# A two-helix minibinder and its variants against a DUF5675 protein

The starting design is a 64-residue minibinder that lays two helices across strand and loop residues of a DUF5675 domain-containing protein from Prevotellaceae.

Target: MTLSINQFYFSIFMEIIIYRRRFTRWGVDGTLVIKGTKVCNTIEHPERYLPAGDYEIAFVSIAKKSRKMPVILRKGQAVWEVGINSPCLKPGNGPMTLKYGCIILGKAVASGLVIHSQEYFDRLCERLRKASKKMECIKLRIIDWGSDDISIAF

Starting design: MSEKEKKIFEKRQEAIKKLHKVYLIIFDEILSNNASSEEQKKLNKIWDKKAEEIFKNFFESLKQ

On helix 1, the binder's His20 and Tyr23 rest against target Leu113 and hydrogen-bond to the target backbone. On helix 2, Trp47 and Asp48 meet target Ile115 and bond to the backbone on either side of it. All structures and binding outcomes here are computed, and none has been measured experimentally.

## L19E and Y23F

Two mutations alter helix 1, where Leu19 touches target Val109 and Tyr23 bonds to the backbone of target Met96. In this binder, the pair is predicted to reduce binding sharply, and the starting design remains the running best. No reliable pose emerges. Burying a charge or losing the tyrosine hydroxyl could be responsible, but the two cannot be separated here.

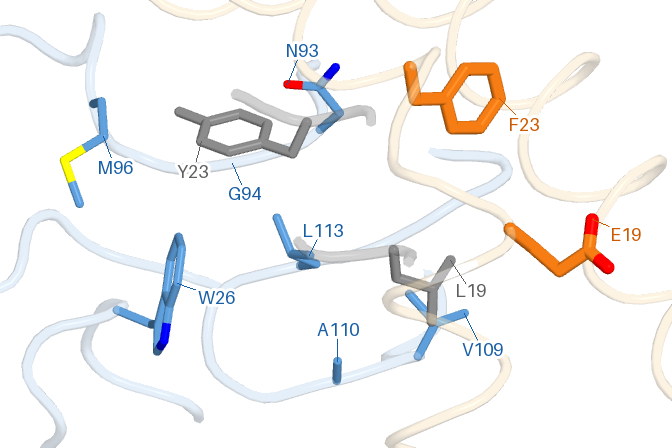
L19E and Y23F are laid onto the earlier pose, with old side chains gray, new ones orange and target residues, including Met96 and Val109, blue. Here and below, any dashes link polar atoms that lie close in one sampled model; only those that persist from model to model count as bonds in the text.

## F55I

Phe55, on helix 2, leans on target Val109. The prediction marks F55I as strongly affinity-enhancing, making this variant the running best. Ile55 keeps that contact and adds the target's terminal Phe154, perhaps because a smaller, branched side chain leaves room for that ring.

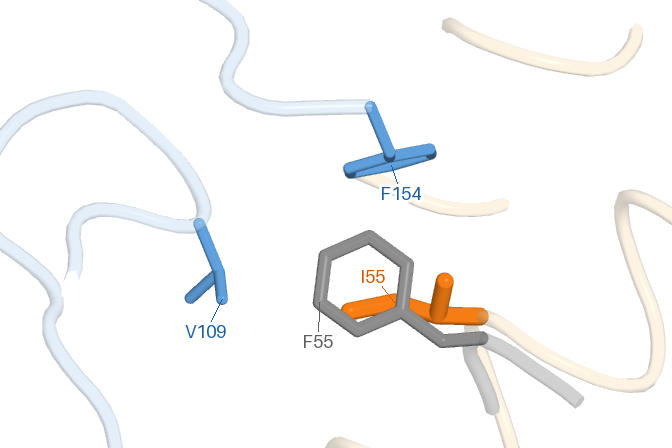
F55I is shown beside target Val109 and Phe154.

## Y23N

Binder Tyr23 lies along target Asn93, Gly94, Met96 and Leu113. Given Y23N, modelled binding stays about level, and the mutation is not kept. Asn23 still touches target Leu113 and hydrogen-bonds to Asn93, which may offset losing both the ring and the backbone bond made by binder His20.

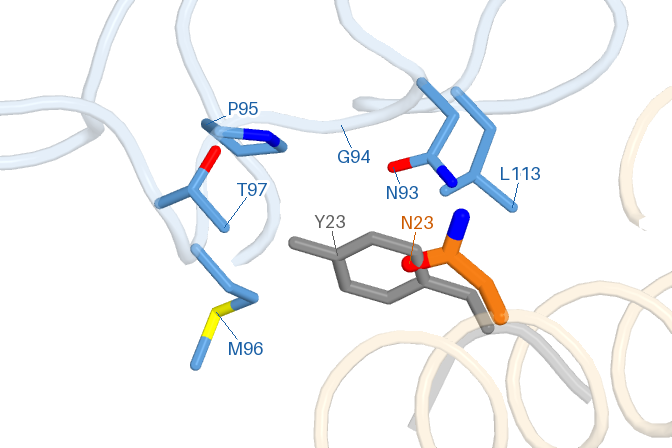
Y23N is shown with target Asn93, Met96 and Leu113.

## L19R

Binder Leu19 now contacts both Val109 and Phe154 of the target. In silico, L19R should lower affinity greatly, so leucine stays. The variant cannot be placed with confidence, probably because this nonpolar patch offers no partner for a charge.

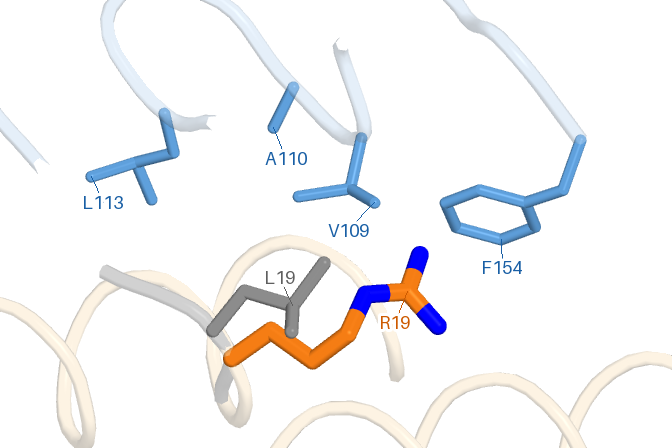
L19R is laid onto the earlier pose near target Val109 and Phe154.

## A51M

Ala51, on helix 2, only grazes target Ile115. In this binder, A51M reduces predicted binding and is set aside. Met51 settles against target Ile115, and binder Tyr23 gains contact with target Pro95. These additions do not explain the loss, though crowding is possible.

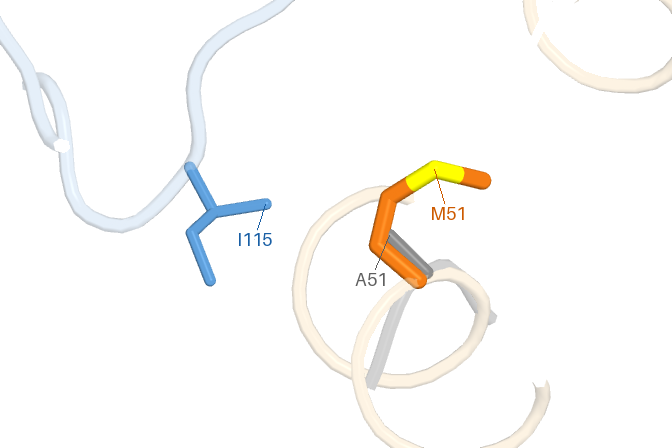
A51M is shown beside target Ile115.

## D48Y

Asp48, on helix 2, touches target Ile115 and hydrogen-bonds to the backbone of His116. D48Y is computed to be severely affinity-reducing and is discarded. No dependable pose results, but a bulky phenol seems unlikely to reproduce the short carboxylate's backbone bond.

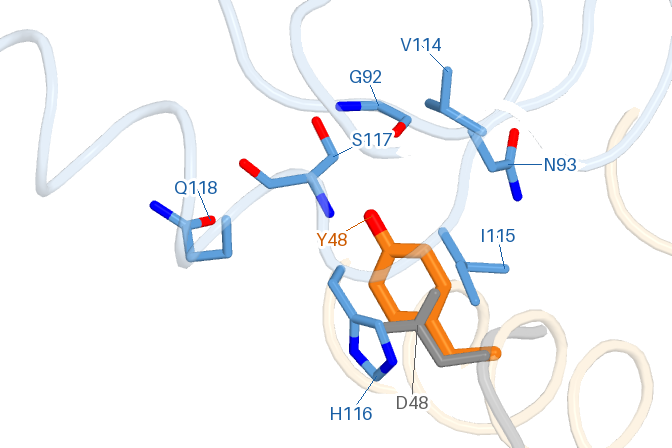
D48Y is laid onto the earlier pose near target Ile115 and His116.

## R12V and A51L

Arg12, on helix 1, rests on target Phe154, while binder Ala51 just reaches target Ile115. Given both mutations, predicted binding drops steeply, and neither is kept. The bound arrangement is uncertain, and the cause could be the lost arginine contact, crowding by leucine, or both.

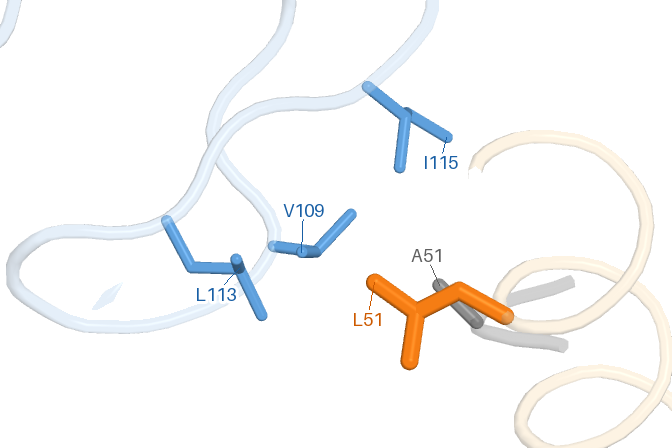
A51L is shown beside target Ile115.

## I30S and S37D

Ile30, on helix 1, brushes target Thr97, and Ser37, on helix 2, has no consistent partner. In silico, the pair should raise affinity, and both enter the running best.

Neither new residue touches the target steadily. Elsewhere, binder Arg12 gains a hydrogen bond to the backbone of target Phe154, binder Tyr23 gains bonds to target Asn93 and the Gly94 backbone, and binder Phe27 leaves target Thr97. A subtle reseating may explain the gain, which cannot be assigned to either mutation alone.

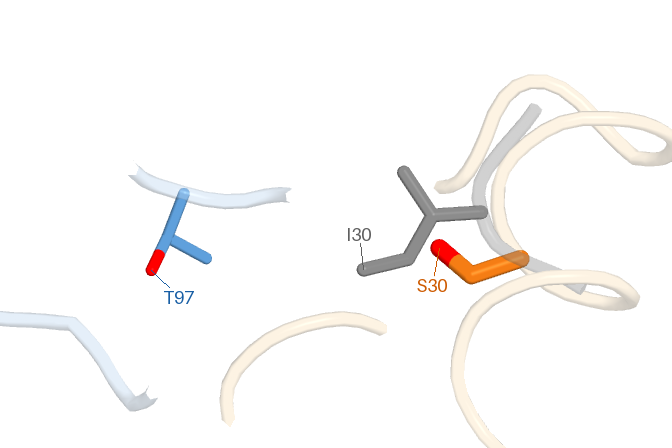
I30S is shown near target Thr97.

## Y23T

Binder Tyr23 now covers target Asn93 through Met96 and Leu113, bonding to Asn93 and the loop backbone. Here Y23T is expected to reduce binding, so tyrosine stays. Thr23 retains only the bond to target Asn93 and the contact with Leu113. Asparagine was tolerated with similar contacts, so the loss may reflect tyrosine's richer bonding in this background, or threonine's awkward branching within a helix.

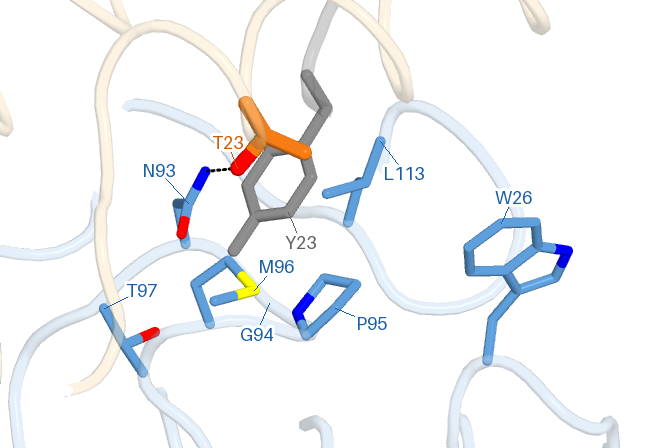
Y23T is shown with target Asn93, Gly94, Met96 and Leu113.

## A51E

Binder Ala51 still makes only glancing contact with target Ile115. The prediction classes A51E as strongly affinity-reducing, and alanine is retained. No convincing pose is found. Together with the methionine result, this suggests a tight site, where burying a charge would add a further cost.

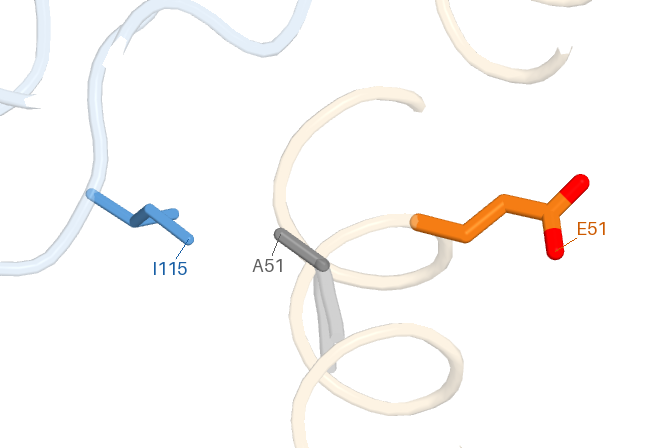
A51E is shown beside target Ile115.

## Y23H and L24A

On helix 1, Tyr23 lines the target loop around Gly94, and Leu24 touches target Trp26. With both mutations, computed binding drops, and the running best stands. His23 touches target Asn93 and Leu113 without hydrogen bonds, Ala24 has no lasting contact, and binder Phe27 loses target Met96. Either shortened side chain could account for the decline.

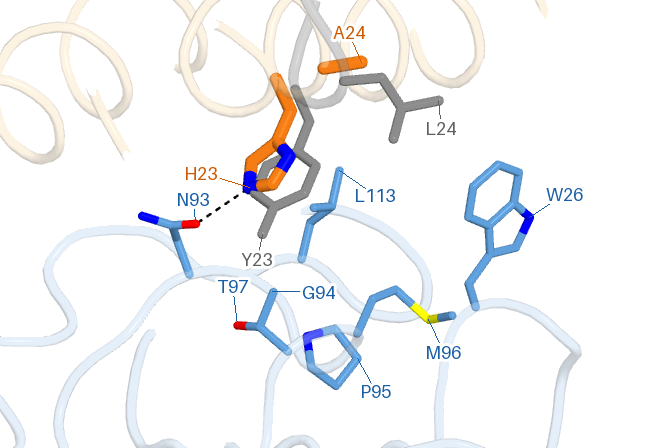
Y23H and L24A are shown with target Trp26, Asn93, Met96 and Leu113.

## H20S

His20, on helix 1, meets target Trp26 and Leu113 and bonds to the Ser111 backbone. In silico, H20S should lower affinity, and it is not adopted. Ser20 keeps only target Trp26, apparently being too short to reach the other partners.

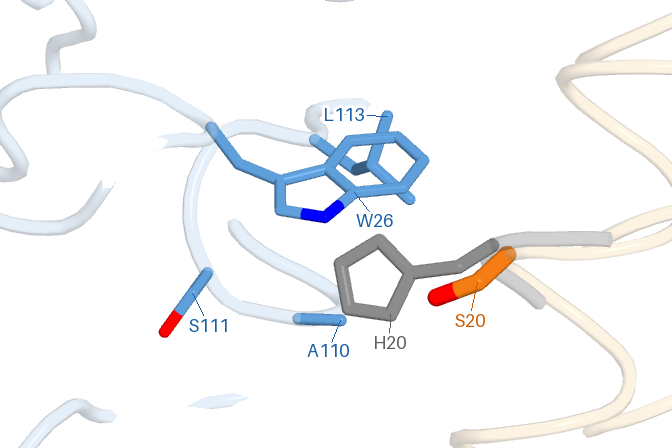
H20S is shown with target Trp26, Ser111 and Leu113.

## I55F

Binder Ile55 contacts target Val109 and Phe154. In this binder, restoring phenylalanine reduces modelled binding, so isoleucine stays. Phe55 touches only target Phe154, which loses its contacts with binder Ala15 and Leu19. The larger side chain plausibly keeps the target's ring from settling against helix 1.

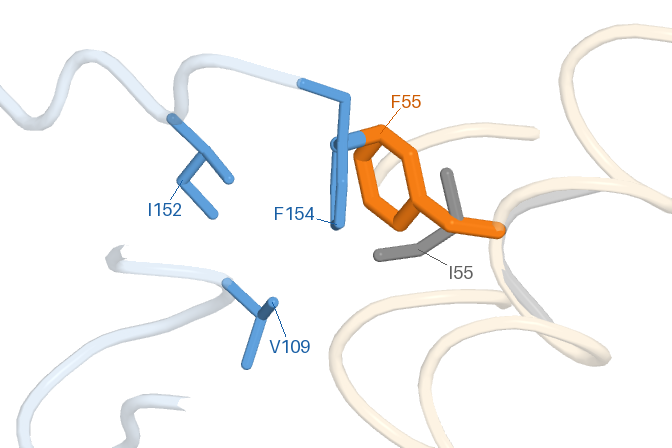
I55F is shown with target Val109, Ile152 and Phe154.

## L31W

Leu31, on helix 1, lies against target Met96. L31W registers as essentially affinity-neutral in the prediction and is not carried forward. Trp31 has the same partner, suggesting that this site has room for bulk but little use for it.

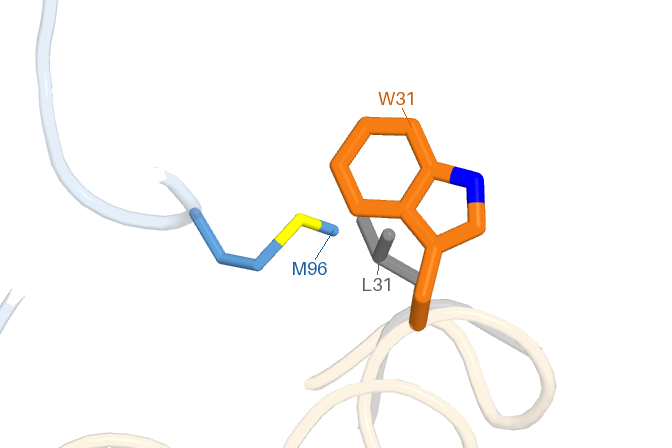
L31W is shown beside target Met96.

## R12G

Binder Arg12 rests on target Phe154 and bonds to its backbone. Given R12G, predicted binding drops, and arginine is kept. Gly12 makes no stable contact, and binder Ala15, Leu19 and Phe59 all lose target Phe154. Arginine may tether the target's terminus, and glycine may also loosen the helix.

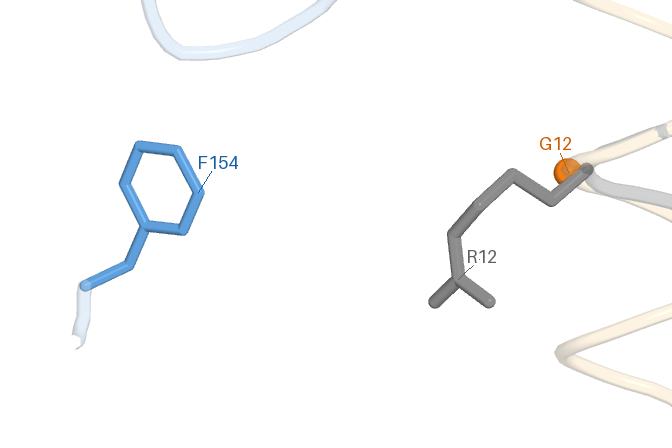
R12G is shown near target Phe154.

## N44D

Asn44, on helix 2, hydrogen-bonds to target Asn93. In silico, N44D should not appreciably alter affinity, and the running best is unchanged. Asp44 preserves the bond, presumably because the two similarly sized side chains can both accept one.

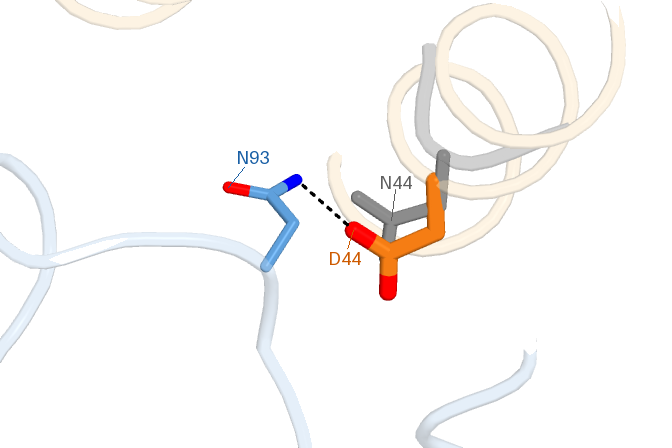
N44D is shown beside target Asn93.

## F27A

Phe27, on helix 1, presses against target Asn93 and Met96. In this binder, F27A boosts predicted binding and joins the running best.

Ala27 only skims target Met96 and Thr97, and binder Tyr23 loses its bond to target Asn93. However, binder Leu31 reaches target Thr97, binder Asn44 meets target Gly92, and binder Asp37 forms a salt bridge with target Lys65. Removing the ring may let this end of the binder sit closer.

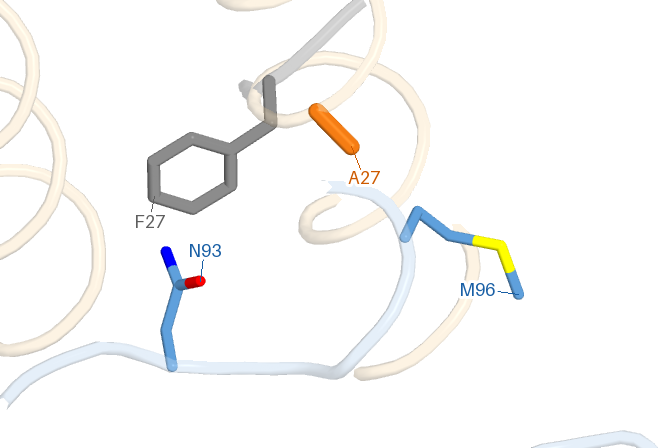
F27A is shown with target Asn93 and Met96.

## L19Y

Binder Leu19 nestles against target Val109 and Phe154. L19Y is computed to be affinity-reducing and is not retained. Tyr19 keeps target Val109 but trades Phe154 for Ala110, while binder Ile55 loses target Val109. The ring probably disrupts a cluster that fits leucine better.

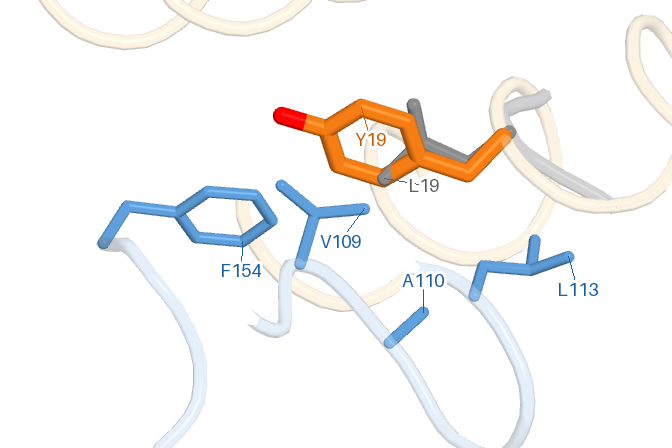
L19Y is shown with target Val109, Ala110 and Phe154.

## The design carrying F27A, I30S, S37D and F55I

The best design overall combines these four mutations. Its interface is modelled with confidence, and its predicted binding ranks far above that of the starting design.

Final design: MSEKEKKIFEKRQEAIKKLHKVYLIIADESLSNNASDEEQKKLNKIWDKKAEEIIKNFFESLKQ

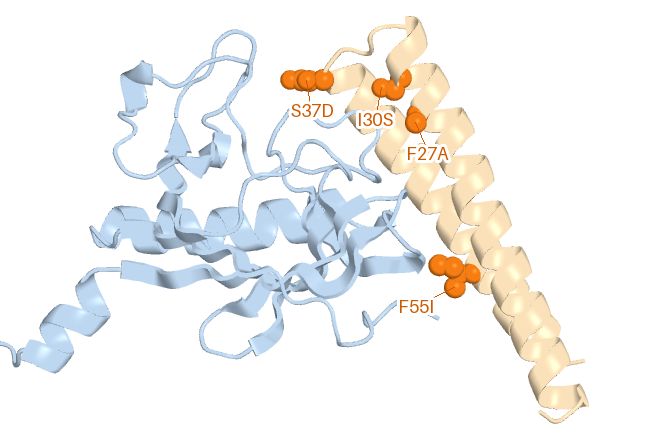
The whole complex shows the target in pale blue and the binder in pale orange, with side chains that differ from the start as orange spheres.

## What the target favors

Around target Val109 and Phe154, the predictions favor medium-sized aliphatic side chains, namely binder Leu19 and Ile55, with Arg12 alongside the target's terminus. They also favor side chains that bond to exposed target backbone: binder His20, Asp48 and Tyr23, although asparagine matches tyrosine in one earlier background. Binder Trp47 makes a similar bond, but no variant tests it.

Small residues are preferred at binder positions 27 and 51, and Ser30 and Asp37 are supported as a pair. Position 31 tolerates tryptophan, and position 44 tolerates aspartate. The predictions argue against charge at 19 or 51, aromatic rings at 19, 27, 48 or 55, added bulk at 51, and cutting back the side chains at 12 or 20.